# Designing a minibinder against CtsR

This site on CtsR, a transcriptional regulator from Eubacteriales, poses a mixed chemical problem. Its helices expose methionine, valine, leucine and phenylalanine side chains alongside arginines and glutamates, so a binder must cover a greasy surface while accommodating charges of both signs.

Target sequence: MPSLVDFIEEYIKQMLQKSEVVLIRRNELAEKFDCVPSQINYVLSTRFTIDRGYVVESRRGGGGYIKILKLNAKEKDKLLEILYKTVGNEISLAGALGLVERLFDDELITFREASMIDNVIRRVTGHDKSRKGDMFRAEILKSMLMALLKGG

Starting binder, 67 residues: MSADRRFSSFEELARFYRELARREGVDPELFSDFMESLEDFAAQGVDPRELRKVQLVSEAFIRAFGQ

Computed backbone of the complex, before any changes:
Amino acid sequence: MPSLVDFIEEYIKQMLQKSEVVLIRRNELAEKFDCVPSQINYVLSTRFTIDRGYVVESRRGGGGYIKILKLNAKEKDKLLEILYKTVGNEISLAGALGLVERLFDDELITFREASMIDNVIRRVTGHDKSRKGDMFRAEILKSMLMALLKGG
Amino acid sequence: MSADRRFSSFEELARFYRELARREGVDPELFSDFMESLEDFAAQGVDPRELRKVQLVSEAFIRAFGQ
């Protein structure tokens, strides 16, 4: 059974299919799903992140607006630049795997491509928790992403 | 240039890139770990499009970690 978080995520994604920008009040979402605003904040912070291809702008306050933009597939080069900055020179195992999951969720890579990267990252770098390991993991991930997203 | 080559199987691809990696100065143990992870991926079957993706990743790895 999908969770409340999954229902909220899907609703926002459906709105983003109709428009590249969603503008809605946090309290309106909370009322629609009969939940508290903190649950909306949780969904935004975990499911609508820059690593997942989303930009979320919000203002604090009683009726604060939420503005959500989705980066589309036409912006692959810009997304790749953002991914390179996100990966940087070091990335944790959890960070790397989360990024791969995001690319798959956004249909930027296929399930098989995500599996390939996941398997390489885990097997080649999964045992090394040191900074040197994090640096090595970042280099492998960037190399694979360039190959798969840019075709070589 | 290697990207223009086509392979009919993962085994053929792996044989070619193991030799290329040695010639390009990639740490042999590092490349072996990399190829083993791809071998596990390929064990479930690889169609020609997936084989080309394995090829592209292998070349990128060698460029990144060669001498």

All structures and outcomes here are computed, with each mutation's effect inferred from a predicted interface rather than measured.

The starting binder lays its second helix across target M116, N119, V120 and R123, while its third runs from target R112 to F136. Each round mutates the parent sequence, meaning the best binder so far, and is judged against it.

## Side chains along the two contact helices

Problem 1. In the binder's second helix, L30 rests on target F136 and F34 on target V120. What does L30I/F34M do?

Solution. It is predicted to destabilize the complex greatly, leaving no reliable binding pose. Both replacements are hydrophobic, so greasiness alone seems insufficient. The branching of leucine or the flat ring of phenylalanine may matter, but the pair cannot show which.

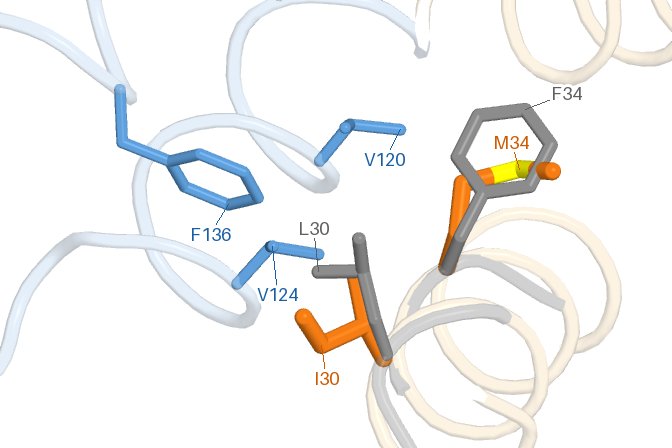
L30I/F34M overlaid on the parent's pose near target V120, V124 and F136, with old side chains gray, new ones orange and target residues blue. Only one of the repeated predictions is pictured each time, with dashes for its possible hydrogen bonds; some don't hold up in repeat predictions, and the text doesn't count them.

Problem 2. Binder L56, in the third helix, lies against target G151 and G152. How does F34N/L56Q fare?

Solution. It ranks far lower, and the binder cannot be placed with confidence. Two nonpolar contacts give way to amides, which are costly to bury without hydrogen-bond partners. Target V120 offers asparagine no such partner on its side chain, though either mutation could be responsible.

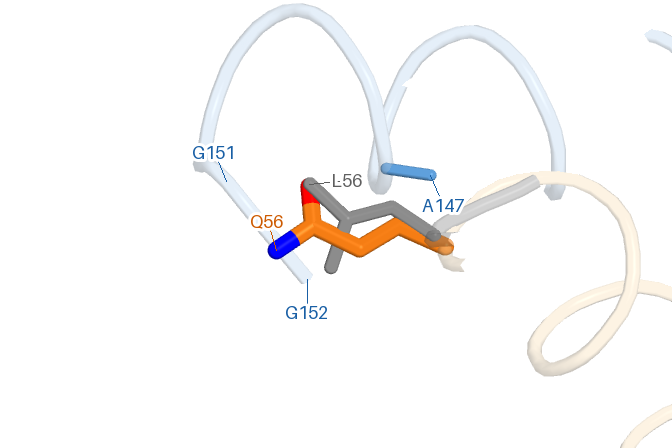
L56Q overlaid on the parent's pose beside target A147, G151 and G152.

Problem 3. Binder S37 sits against target N119, V120 and R123, with a backbone hydrogen bond to N119. Binder V57 nestles among target M116, M144 and L148. What follows from S37Y/V57L?

Solution. The variant comes out far behind, with no dependable pose. Both mutations enlarge residues that already have close neighbours on the target, so crowding at either site is a plausible cause.

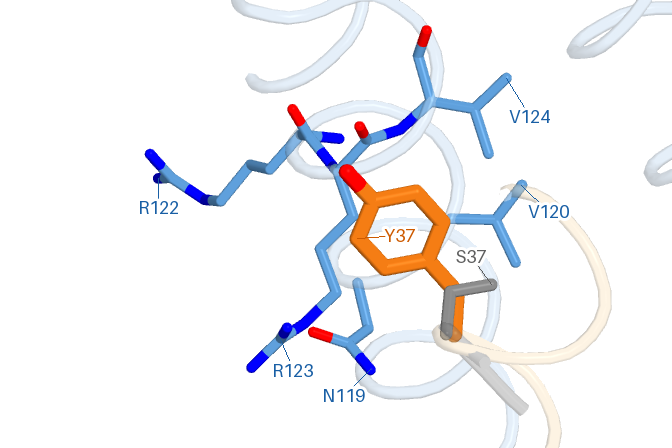
S37Y overlaid on the parent's pose among target N119, V120 and R123.

Problem 4. Binder E50, in the third helix, forms a salt bridge with target R112. Where does L30A/S37F/E50G rank?

Solution. Far lower, and its placement is uncertain. Alanine has less reach toward target F136, phenylalanine adds bulk at binder position 37, and glycine removes a charge while tending to loosen a helix. Any of these could contribute.

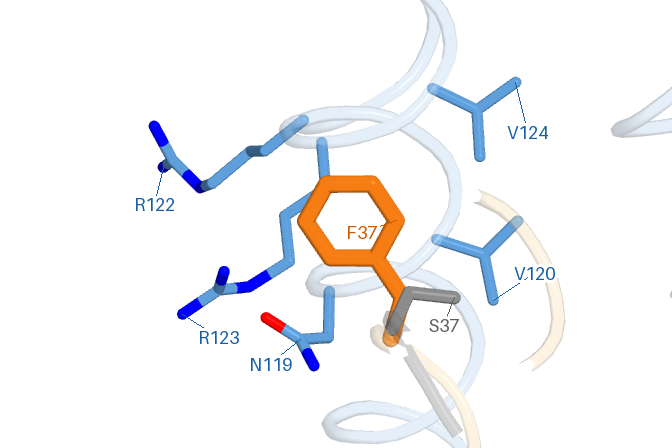
S37F overlaid on the parent's pose near target N119, V120 and R123.

## The third helix near target R112

Problem 5. Binder V54 only grazes target M116. What happens with E50Y/V54M?

Solution. A large destabilization is predicted, and no trustworthy pose emerges. Tyrosine can stack against arginine but cannot replace glutamate's negative charge. Losing the salt bridge to target R112 may be the cause, or the longer methionine may fit poorly.

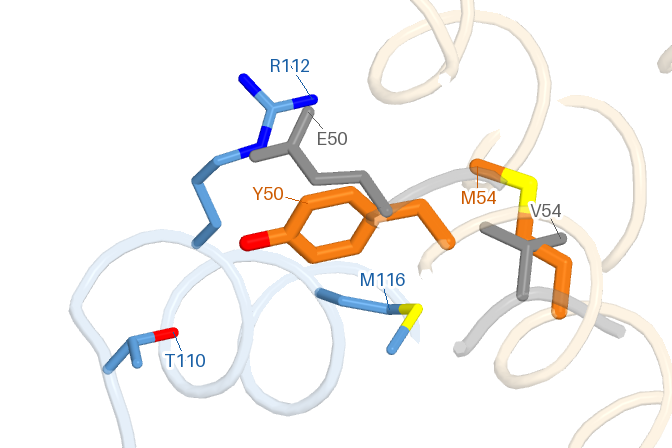
E50Y/V54M with target T110, R112 and M116.

Problem 6. How does E50Y/L56V compare with the parent sequence?

Solution. It also falls far behind, again without a settled pose. The recurrence of E50Y casts suspicion on that mutation. However, valine shortens the side chain facing target G151 and G152 and suits a helix less well than leucine, so the blame remains unassigned.

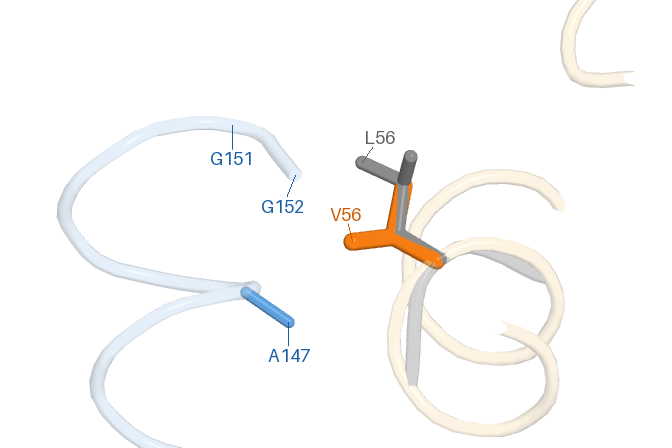
L56V overlaid on the parent's pose next to target A147, G151 and G152.

## The second helix and the charged borders

Problem 7. In the binder's second helix, D33 brushes target V124 and E36 makes no lasting contact. What is the effect of D33R/E36D?

Solution. It ranks higher and replaces the starting design as the parent sequence. Binder R33 lightly touches target R123 and V124, and binder D36 just reaches R123. Such faint contacts do not explain the gain.

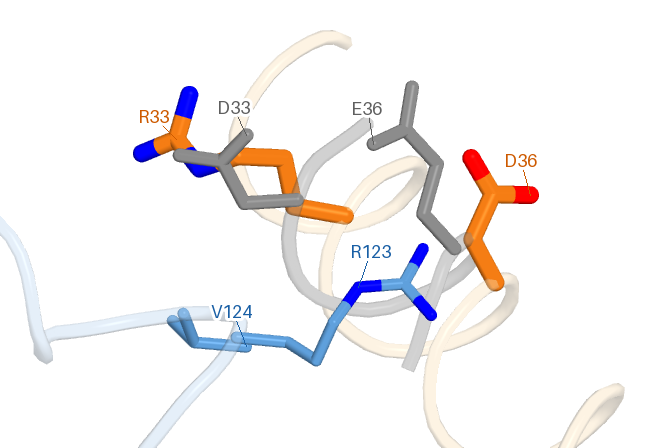
D33R/E36D with target R123 and V124.

Problem 8. Binder F41 lies against target R112 and M116. What does D36E/F41Q do?

Solution. It is predicted to destabilize the complex severely, and the pose becomes unreliable. D36E merely restores a residue that the starting design accommodates, making F41Q the likelier cause. Glutamine lacks the broad nonpolar face that can cover a methionine and the stem of an arginine.

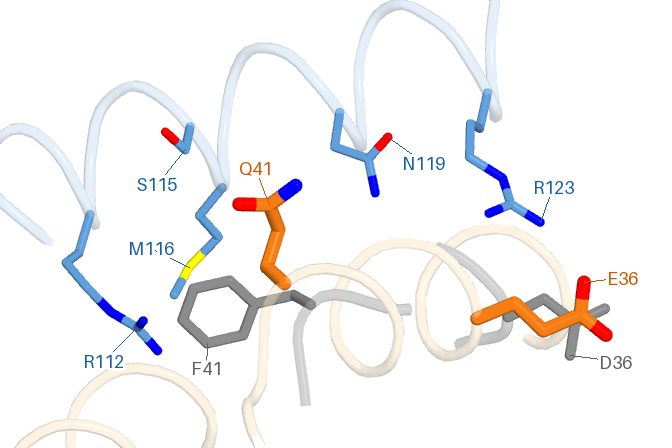
D36E/F41Q with target R112, S115, M116, N119 and R123.

Problem 9. Binder A64, late in the third helix, skims target S143. How does S37G/A64K fare?

Solution. It comes out ahead, and both mutations are carried forward. Binder K64 reaches target E139 and forms a salt bridge. Binder G37 loses the backbone hydrogen bond to target N119 and keeps only light contact with N119, V120 and R123.

Nearby, binder D36, D40 and F41 gain contacts with target R123, N119 and S115, respectively, while binder A60, F61 and F65 ease away from target S143, I140 and E139. Glycine may let the second helix settle closer, but its effect cannot be separated from that of the new charge pair.

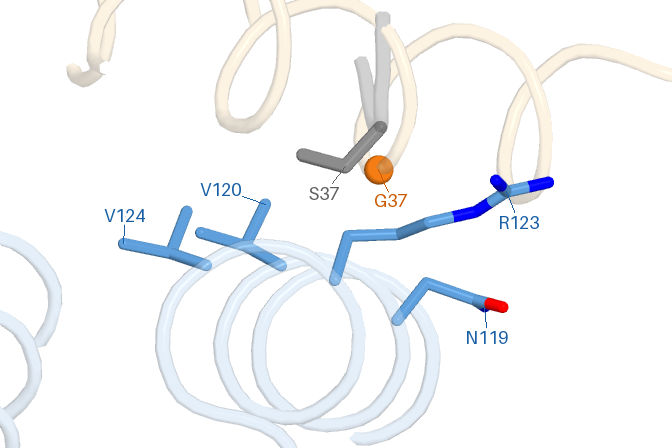
S37G with target N119, V120, R123 and V124.

Problem 10. Binder K53 pairs with target E113 and leans on target L148. What results from E50A/K53R?

Solution. The variant ranks lower. Binder R53 keeps both partners, adding a salt bridge to target D51 and a hydrogen bond to the backbone of target L148. Yet binder A50 cannot pair with target R112, and the bridge from binder D40 to target R123 also disappears. These losses seem to outweigh the additions.

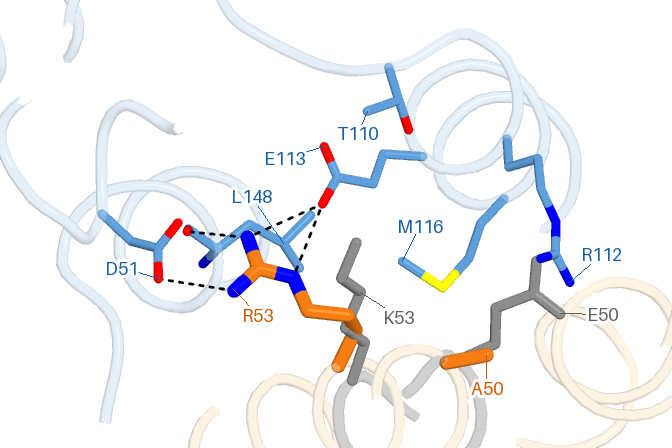
E50A/K53R with target D51, R112, E113 and L148.

Problem 11. Binder R33 now rests on target V124. Where does R33P/E50V land?

Solution. It comes out behind. Binder P33 contacts target R123 and V124, but binder V50 hardly reaches target R112, and the salt bridge is gone. That loss again offers an explanation, although proline may also strain the second helix.

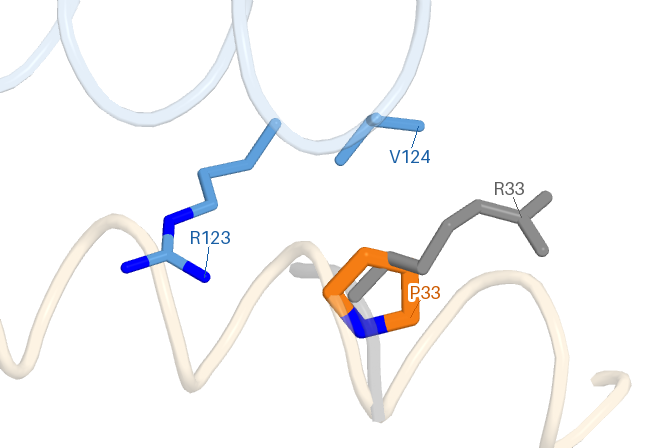
R33P with target R123 and V124.

## The nonpolar patch around target V120 and I140

Problem 12. Binder F61 has only glancing contact with target I140 and S143. What does R33K/F61W change?

Solution. The ranking stays about level, so the parent sequence is retained. Binder K33 meets target V124 as arginine does, while the larger W61 spreads across target V124, F136 and I140. There appears to be room for tryptophan, but the added contact brings no predicted benefit.

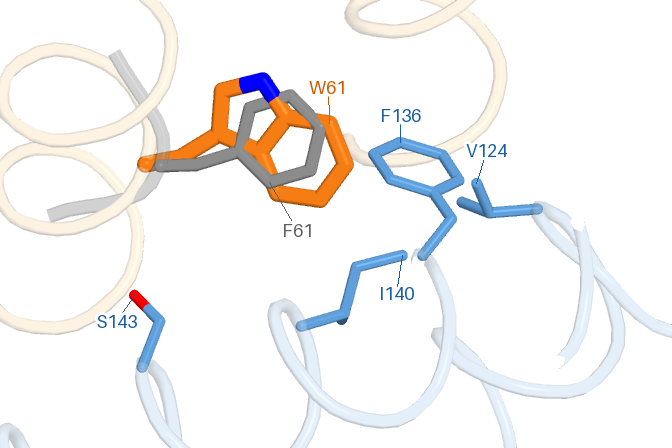
F61W with target V124, F136, I140 and S143.

Problem 13. How does the complex respond to L30Y/F34W?

Solution. Its predicted stability is essentially unchanged, and neither mutation is kept. Binder Y30 still covers target F136, binder W34 extends from target V120 to M144, and binder F61 regains target I140. Set beside the rounds with methionine and asparagine, this suggests that position 34 prefers an aromatic ring, though it is never mutated alone.

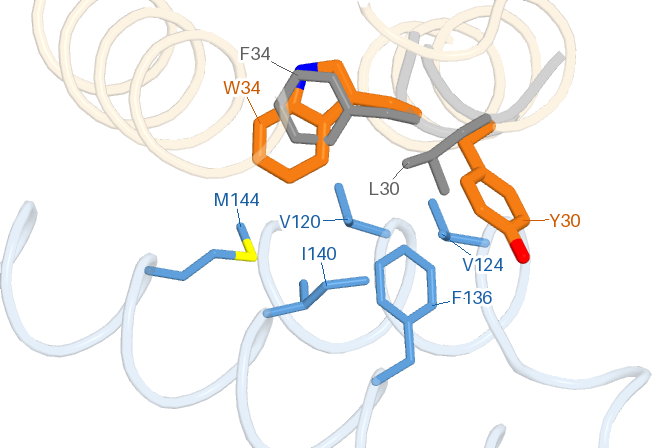
L30Y/F34W with target V120, F136, I140 and M144.

## The rim and centre of the interface

Problem 14. Binder R49, in the third helix, brushes target T46. What is the outcome of F34Y/R49S/E50D?

Solution. The trio is predicted to stabilize the complex and joins the parent sequence. Binder Y34 keeps a ring on target V120, S49 makes no persistent contact, and D50 preserves the salt bridge to target R112. Binder F41 gains contact with target N119, and binder V54 with target M116. The shorter acid may draw the helices closer, but no single mutation can take the credit.

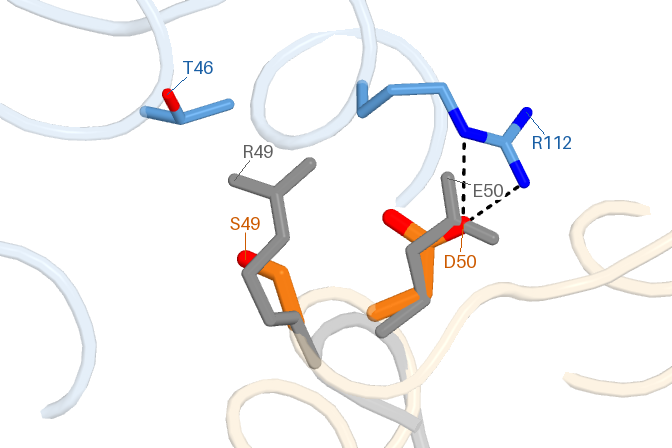
R49S/E50D with target T46 and R112.

Problem 15. Binder R52 just reaches target G151. How does R52S/K64R rank?

Solution. About the same, and the parent sequence stands. Binder S52 gives up a marginal contact, R64 maintains the salt bridge to target E139, and binder R33 adds a hydrogen bond to the backbone of target V124. Either positive side chain seems to serve at position 64.

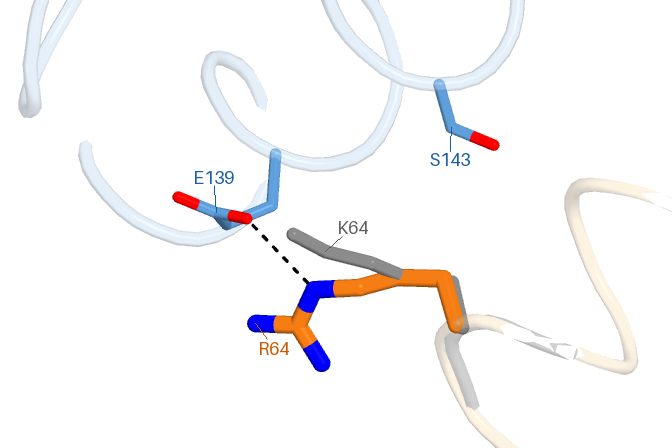
K64R with target E139 and S143.

Problem 16. Binder R33 now lies along target V124 and H127, and binder F41 spans target R112, S115, M116 and N119. What does R33P/F41K do?

Solution. It ranks far lower, with no credible pose. Because R33P leaves a defined complex in round 11, F41K is the stronger suspect. Lysine removes the ring from target M116 and would bring a positive charge close to target R112.

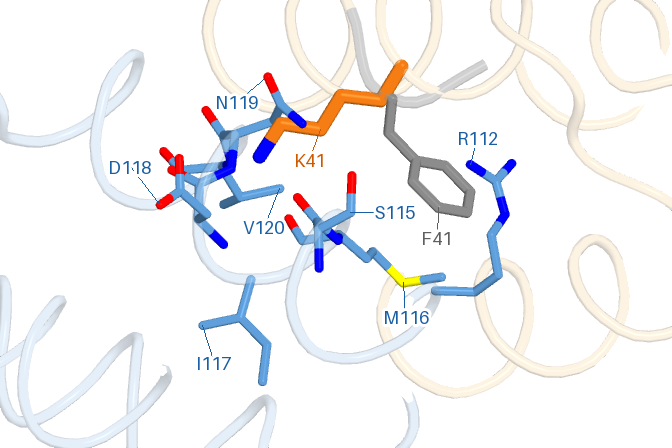
F41K overlaid on the parent's pose among target R112, S115, M116 and N119.

Problem 17. Binder D40 touches target N119 and pairs with target R123. What is predicted for D40I/V57D?

Solution. The variant comes out far behind and cannot be positioned reliably. Isoleucine cannot form the salt bridge, and aspartate would bury a charge among target M116, M144 and L148. Either change could account for the result.

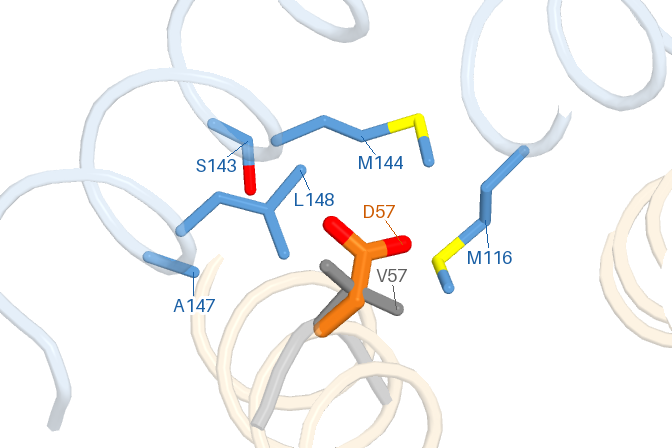
V57D overlaid on the parent's pose beside target M116, M144 and L148.

## The whole interface

The best design comes from round 14 and ranks far higher than the start. It carries D33R/F34Y/E36D/S37G/R49S/E50D/A64K.

Final sequence: MSADRRFSSFEELARFYRELARREGVDPELFSRYMDGLEDFAAQGVDPSDLRKVQLVSEAFIRKFGQ

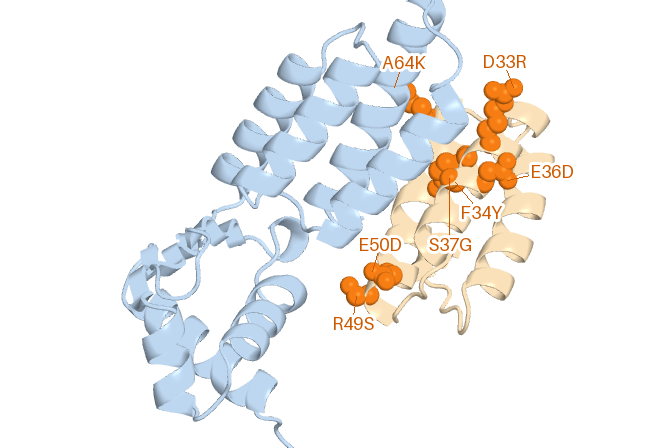
The final complex, with the target pale blue, the binder pale orange and side chains that differ from the start as orange spheres.

The predictions favor a nonpolar centre, with an aromatic ring at binder position 41 over target M116, another at 34 over target V120, and a compact valine at 57 among target M116, M144 and L148. Binder L30 and F65 extend this cover to target F136.

Around that centre they favor complementary charges, with acids at binder positions 40 and 50 facing target R123 and R112, and bases at 53 and 64 facing target E113 and E139. Binder position 37 appears best kept small.

Because the mutations come in groups, each preference is an inference. Taken together, the predictions argue against bulky rings at binder position 37, nonaromatic replacements at 34 or 41, a buried charge at 57, and removal of the acid at 50.